# Reading changes in a minibinder against COMM domain containing 2

The target, COMM domain containing 2: MLLVLSDEHRAHLQILTQVEGAVVGEFGRIAVEFLRKGSNPKVYEGAARKLEVSSTTIQEAVEGLTYLLTESSKLMISDIDFQDSVLVLGFPEELNKVLLQLYLENRKEIRQILSELEPNLPQYHNLEWRLDVQVHKIYWRVF

The starting design, a 63-residue minibinder: NGGSSEEEEAEEERQELRDMLIMIIFPLQLRIKHSKNNPKVRAEAKRMLAEARRELAEVDAQQ

In silico complex, binder last:
Amino acid sequence: MLLVLSDEHRAHLQILTQVEGAVVGEFGRIAVEFLRKGSNPKVYEGAARKLEVSSTTIQEAVEGLTYLLTESSKLMISDIDFQDSVLVLGFPEELNKVLLQLYLENRKEIRQILSELEPNLPQYHNLEWRLDVQVHKIYWRVF
Amino acid sequence: NGGSSEEEEAEEERQELRDMLIMIIFPLQLRIKHSKNNPKVRAEAKRMLAEARRELAEVDAQQ
Repeated sequence: MLLVLSDEHRAHLQILTQVEGAVVGEFGRIAVEFLRKGSNPKVYEGAARKLEVSSTTIQEAVEGLTYLLTESSKLMISDIDFQDSVLVLGFPEELNKVLLQLYLENRKEIRQILSELEPNLPQYHNLEWRLDVQVHKIYWRVF
Repeated sequence: NGGSSEEEEAEEERQELRDMLIMIIFPLQLRIKHSKNNPKVRAEAKRMLAEARRELAEVDAQQ
């Protein structure tokens, strides 16, 4: 099963093709950490202040990675289907390897986090929108 | 060996700084790529990127 992404999430993820793969790997680790503990406003504010710009680009990259990892984990996407889904987004081979590693290393923990946020999630097919709202609240409530 | 809670706080602060540096590096790489027609902006972004990478290396060396 291939992951289907909204135009907005595709655009957020497309930015990742323009940076070094090691940096994308680090952003993925930060995204999982923020999913677990909530976003840290000190980190975003510090980065925004140093760059003398809004943190919007940073937030969009984190949001895109968070969506990719959480949706793939929720749907239990296979390693092959994950690779094919990311390939369709136009990612270079080396970036695809980084993203696959992030997914495989974190998908079990991500499913645990999602089950703690919505313990009744499997009972309703409409709960996907509620889960998206809760993940959004965790990452963006301070912005 | 100090108390574990003091080590945990220091490690958390180190990780926060590390995360902030990564969040600075990402937009700087984009700015460098997207500023081919503005040499002043591009040169400054390259200088800031080099500084952020030096700071990141220092943070990683303390682990």

The target's site is mostly helical. It combines nonpolar residues, including Val19, Phe27, Ile30, Leu51 and Ile58, with polar ones such as Gln18, Glu20, Glu26 and Asn40. The binder meets it mainly through its first helix.

All structures and binding effects here are computed, not measured. Each mutant is made from the best design so far, the incumbent, and compared with it. Changes always refer to the binder.

## 1. His34Leu

Q: Is His34Leu predicted to make the binder less effective at binding the target?

A: Yes, far less effective. In the first helix, His34 hydrogen-bonds to the target's Gln18, which leucine's side chain cannot do. The mutant cannot be placed reliably on the target, so blaming that bond is an inference. The starting design remains the incumbent.

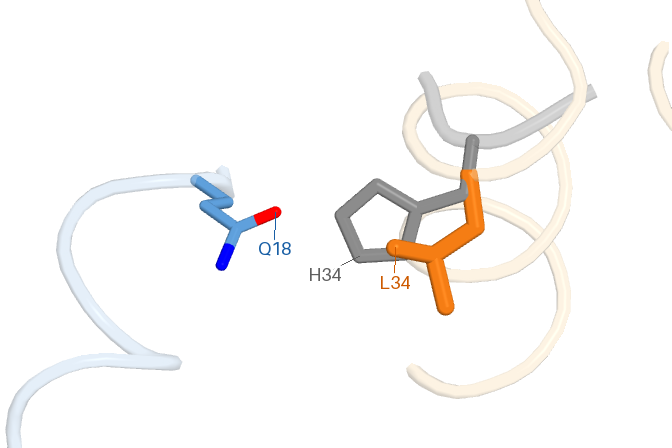
His34Leu overlaid on the earlier design's pose near target Gln18, with the old side chain gray, the new one orange and target residues blue. Dashes in these pictures mark polar contacts in a single prediction; the text goes by what most predictions agree on, which may be fewer bonds.

## 2. Arg18Val

Q: Arg18Val would impair predicted recognition of the target. True?

A: True, recognition would be impaired. The binder's Arg18 forms a salt bridge with the target's Glu26. Valine has neither the charge nor the reach for this, a plausible cause, although the mutant's own binding geometry is uncertain. Arginine stays.

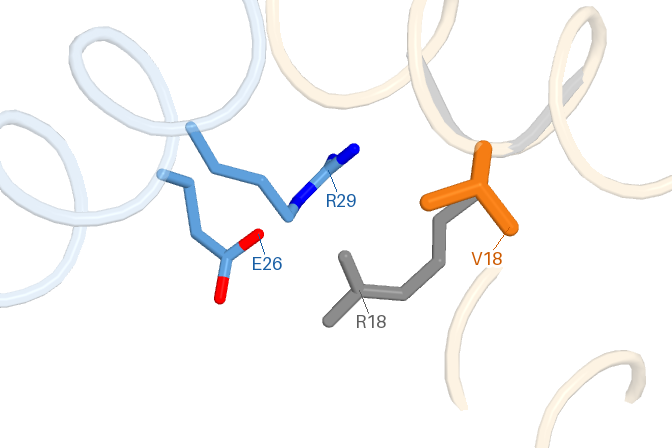
Arg18Val with target Glu26 and Arg29.

## 3. Asp19Phe

Q: Is modelled binding diminished in the Asp19Phe mutant?

A: Yes, greatly diminished. Asp19 rests against the target's Ile30 and Val43, close to its like-charged Glu33. Phenylalanine removes that repulsion, but no dependable complex emerges. The ring may be too bulky for this partly charged spot, and aspartate is kept.

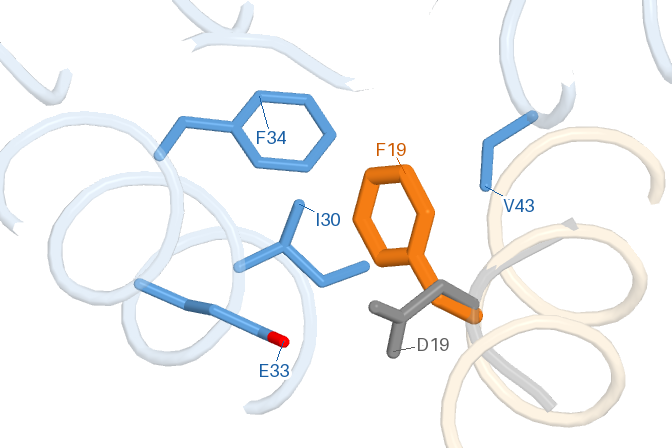
Asp19Phe overlaid on the earlier design's pose, with target Ile30, Glu33, Phe34 and Val43.

## 4. His34Gln

Q: Does His34Gln make the binder less effective in the predictions?

A: No, more effective. Like histidine, glutamine hydrogen-bonds to the target's Gln18, and its flexible amide may do so more comfortably. Elsewhere, the binder's Asp19 gains a salt bridge with target Arg29, though binder Arg18 now lies near that same positive charge. The binder's Met23 also trades target Val43 for Ile30. With these shifts, the exact source of the gain is unclear. This mutant becomes the incumbent.

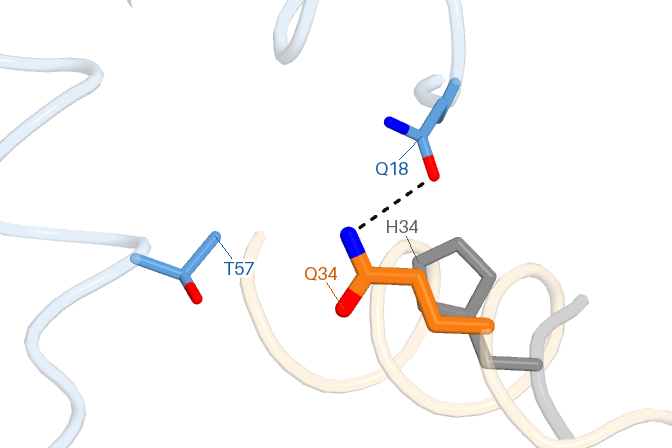
His34Gln with target Gln18 and Thr57.

## 5. Met23Trp

Q: Met23Trp would be expected to impair recognition. True?

A: True, and severely. Met23, midway along the first helix, nestles against the target's Phe27, Ile30 and Tyr44. Tryptophan keeps these and adds target Phe34, Val43 and Val62, so the contacts do not explain the loss. Its double ring may fit the pocket only with strain. The incumbent stands.

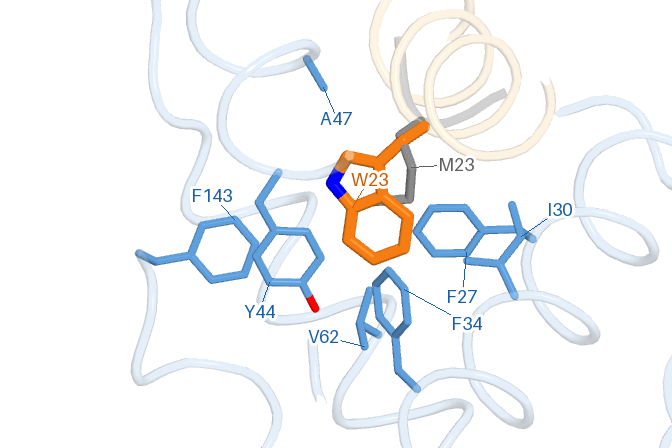
Met23Trp with target Phe27, Ile30, Phe34, Tyr44, Ala47, Val62 and Phe143.

## 6. Gln29Ile

Q: Is predicted binding diminished in the Gln29Ile mutant?

A: Yes, sharply. Gln29 lies against Val19 in a target loop and hydrogen-bonds to the backbone of neighbouring Glu20. Isoleucine touches target Val19 and Val23 but cannot make that bond. Binder Asp19 also loses its salt bridge to target Arg29, and binder Gln34 its bond to target Gln18. Nonpolar contact seems a poor exchange for these polar links, and glutamine stays.

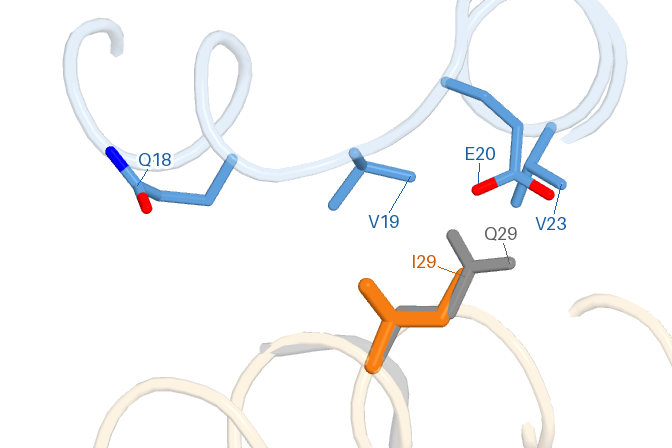
Gln29Ile with target Gln18, Val19, Glu20 and Val23.

## 7. Gln29His

Q: Is Gln29His predicted to make the binder less effective?

A: Yes, much less effective, and where the mutant sits is uncertain. Histidine can form hydrogen bonds, but its rigid ring may not reach the backbone of target Glu20 as glutamine's amide does. Together with the isoleucine result, this suggests that both polarity and geometry matter here. The change is dropped.

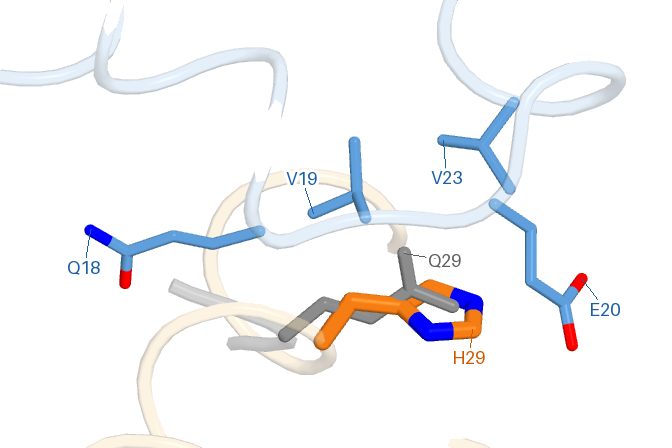
Gln29His with target Gln18, Val19, Glu20 and Val23.

## 8. Ile22His

Q: Ile22His would impair modelled recognition. True?

A: True, by a wide margin. Ile22 fits against the target's Glu26, Phe27 and Ile30, a largely nonpolar surface. The mutant yields no trustworthy arrangement to inspect, but a flat, polar ring probably suits that surface less well than branched hydrocarbon. Isoleucine is retained.

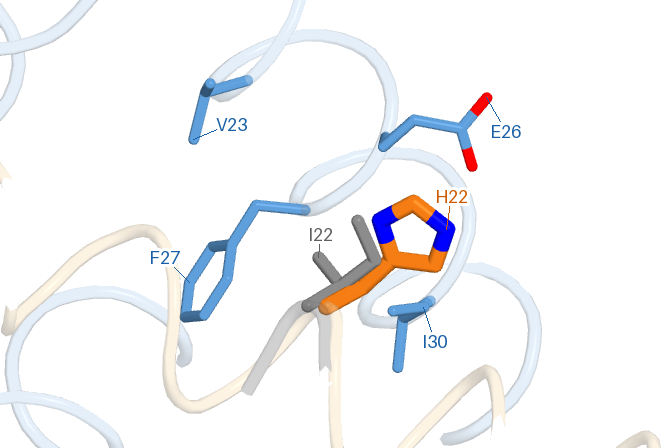
Ile22His with target Val23, Glu26, Phe27 and Ile30.

## 9. Glu16Leu

Q: Is computed binding diminished in the Glu16Leu mutant?

A: Yes, diminished. In the incumbent, Glu16 hydrogen-bonds to the target's Asn40, forms a salt bridge with its Lys42 and touches its Val43. Leucine still leans on Lys42 and Val43 but makes no polar link, which likely explains the cost. The binder's Met20 also loses target Ala47. Glutamate stays.

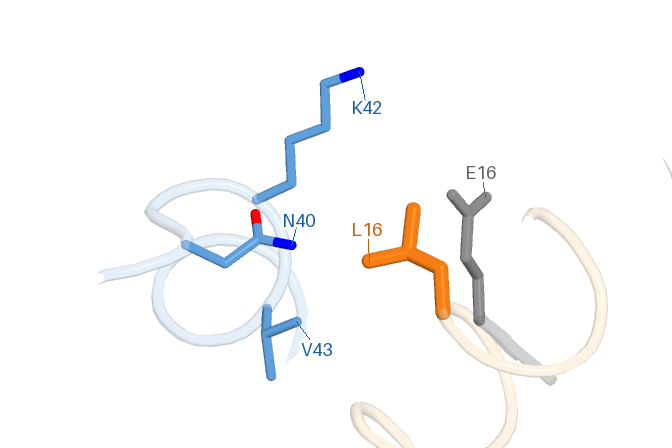
Glu16Leu with target Asn40, Lys42 and Val43.

## 10. Glu16Pro

Q: Does Glu16Pro make the binder less effective in the predictions?

A: Yes, far less effective, with no reliable placement on the target. Like leucine, proline cannot supply glutamate's polar links to target Asn40 and Lys42. It also lacks a backbone NH and may distort the binder's first helix, which could explain the larger penalty. The incumbent is unchanged.

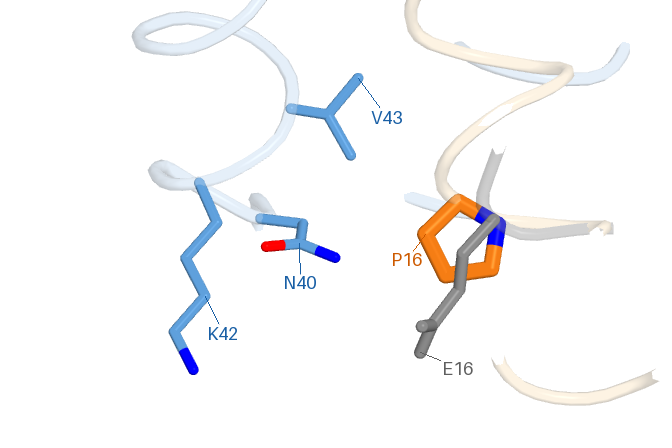
Glu16Pro with target Asn40, Lys42 and Val43.

## 11. Gln34Thr

Q: Gln34Thr would be expected to impair recognition. True?

A: True, recognition would suffer. Gln34 hydrogen-bonds to the target's Gln18, whereas threonine makes no lasting contact with the target. The binder's Leu30 also loses target Val19, and its Met23 trades target Ile30 for Val43. Considering histidine, leucine and threonine together, the position seems to need both a polar group and the length to deliver it. Glutamine is kept.

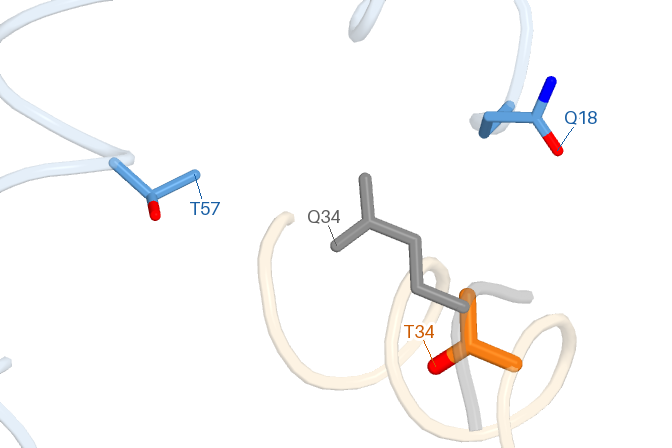
Gln34Thr with target Gln18 and Thr57.

## 12. Leu30Gly

Q: Is predicted binding diminished in the Leu30Gly mutant?

A: Yes, heavily. Leu30 covers the target's Ile15, Gln18 and Val19. Glycine has no side chain to do so and tends to loosen helices. Either effect could be responsible, but the modelled complex is too uncertain to tell. Leucine remains.

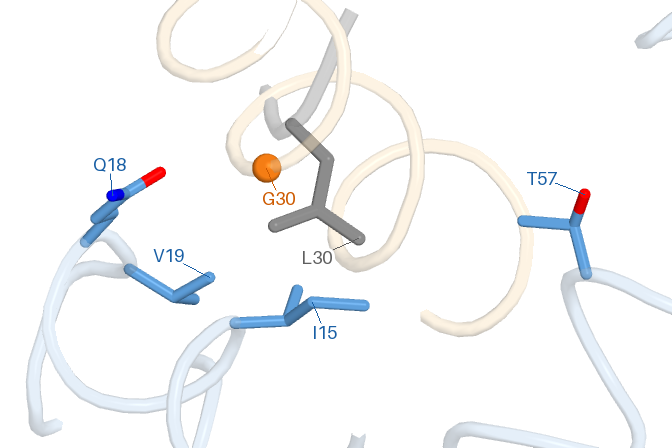
Leu30Gly with target Ile15, Gln18, Val19 and Thr57.

## 13. Met23Phe

Q: Is Met23Phe predicted to make the binder less effective?

A: No, far more effective. Phenylalanine keeps methionine's contacts with target Phe27, Ile30 and Tyr44 and extends to Phe34, Val43, Ile58 and Val62. Tryptophan reached nearly the same residues and fared badly, so the likely distinction is fit: a single ring may fill the pocket without crowding it.

The binder's Phe26 also gains target Thr57 and Ile58, while its Ile25 leaves target Val23. Binder Glu16 now touches target Lys42 without a salt bridge. This mutant becomes the incumbent, carrying His34Gln+Met23Phe.

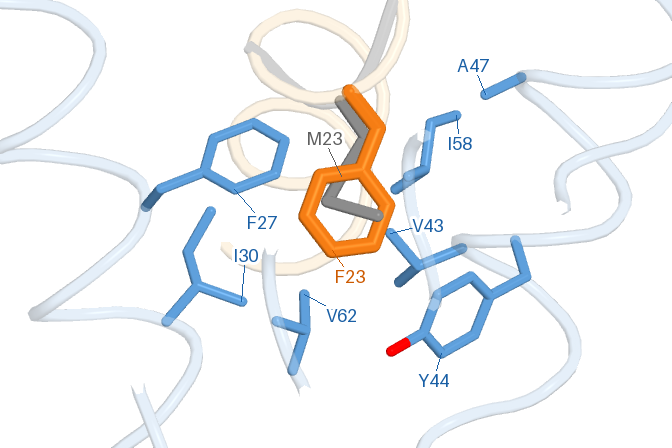
Met23Phe with target Phe27, Ile30, Val43, Tyr44, Ala47, Ile58 and Val62.

## 14. Met48Val

Q: Met48Val would impair modelled recognition. True?

A: Not true; recognition stays about steady. Met48, on the binder's second helix, only grazes the target's Lys50 and Leu51, and valine has no persistent contact. So marginal a residue apparently contributes little. With no clear gain, the incumbent keeps methionine.

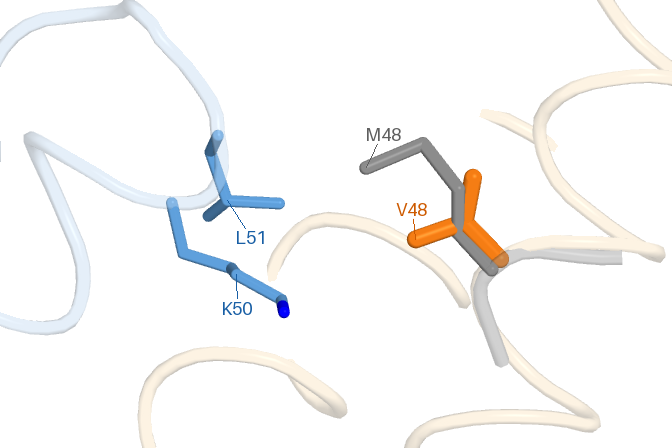
Met48Val with target Lys50 and Leu51.

## 15. Pro27Tyr

Q: Is computed binding diminished in the Pro27Tyr mutant?

A: No; it is enhanced. Pro27 touches the target's Leu51 and Ile58. Tyrosine keeps Leu51, gives up Ile58 and reaches target Val53 and Thr57. Its broad ring may cover this patch better, and removing proline may also steady the first helix.

Nearby, binder Phe23 trades target Phe34 for Ala47, binder Glu16 trades target Lys42 for Val43, and binder Ile22 loses target Ile30. The new incumbent carries His34Gln+Met23Phe+Pro27Tyr.

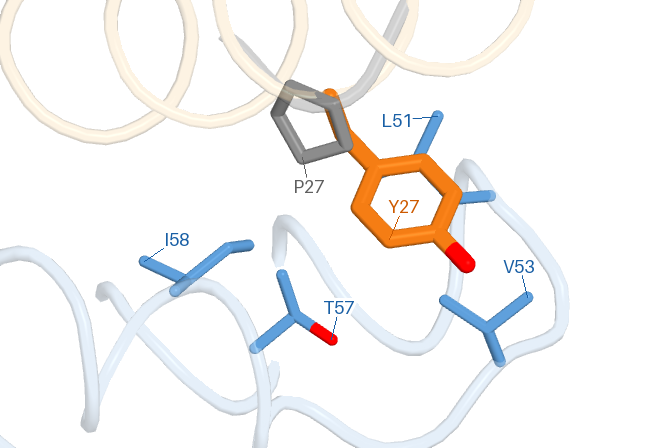
Pro27Tyr with target Leu51, Val53, Thr57 and Ile58.

## 16. Met20Leu

Q: Does Met20Leu make the binder less effective in the predictions?

A: No; it is about equally effective. Methionine and leucine both lie on the target's Gly46 and Ala47. These small residues offer a shallow surface that either medium-sized nonpolar side chain seems able to cover. The incumbent keeps methionine.

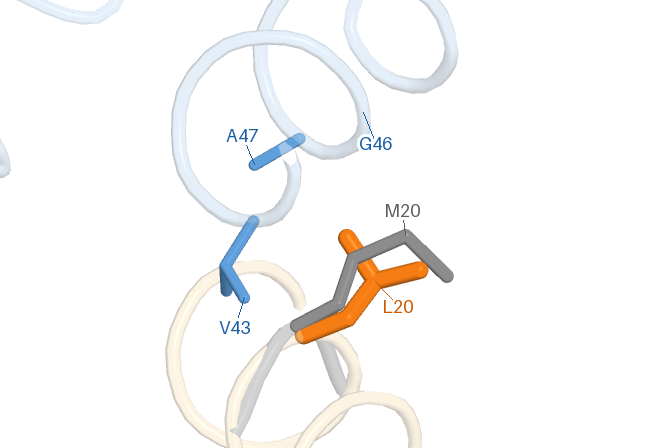
Met20Leu with target Val43, Gly46 and Ala47.

## 17. Met20Tyr

Q: Met20Tyr would be expected to impair recognition. True?

A: True, recognition would be impaired. Tyrosine lies on the same target residues, Gly46 and Ala47. Binder Ile22 regains target Ile30, and binder Tyr27 gains target Ile58 and a hydrogen bond to the backbone of target Ser54, while binder Phe26 loses target Ala61. These contacts do not clearly explain the decline, though the larger ring may nudge the helix out of its best position. The change is not kept.

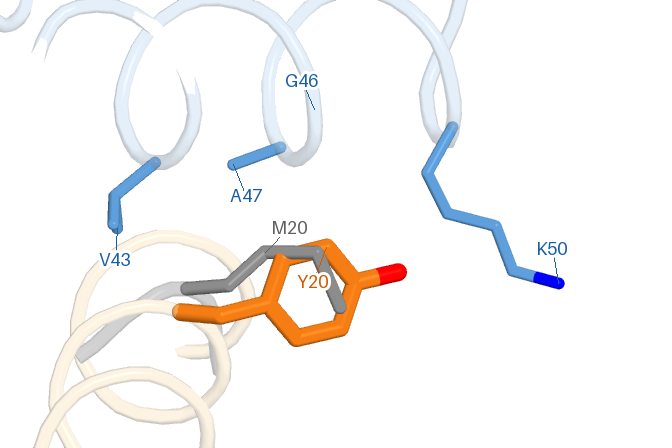
Met20Tyr with target Val43, Gly46, Ala47 and Lys50.

## What the target wants

The best design overall carries Met23Phe+Pro27Tyr+His34Gln. It is predicted to bind far better than the starting design, and its interface is modelled with confidence.

Its sequence: NGGSSEEEEAEEERQELRDMLIFIIFYLQLRIKQSKNNPKVRAEAKRMLAEARRELAEVDAQQ

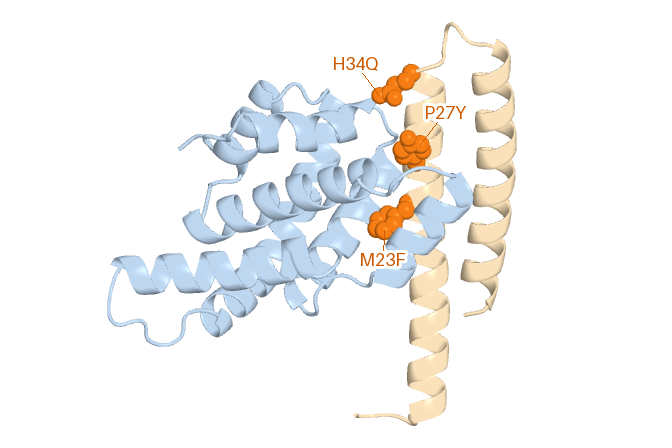
The whole final complex, with the target pale blue, the binder pale orange and the side chains that differ from the start as orange spheres.

The predictions favor a helix with a well-fitted nonpolar face. At its centre, binder Phe23 occupies the pocket lined by target Phe27, Ile30, Tyr44, Ile58 and Val62. Binder position 27 favors tyrosine over proline, position 22 isoleucine over histidine, and position 30 leucine over glycine. Position 20 accepts methionine or leucine. The binder's Ile24, Phe26 and Leu28 complete this face but were never varied.

Around that face, the predictions favor polar side chains with suitable reach: binder Glu16 for target Asn40, binder Arg18 for target Glu26, binder Asp19 for target Arg29, binder Gln29 for the backbone of target Glu20, and binder Gln34 for target Gln18.

They disfavor making those polar positions nonpolar, or using histidine at binder position 29, threonine at 34 or proline at 16. They also disfavor excess bulk, such as tryptophan at 23 or tyrosine at 20. In these models, a side chain's fit appears to matter more than how much of the target it touches.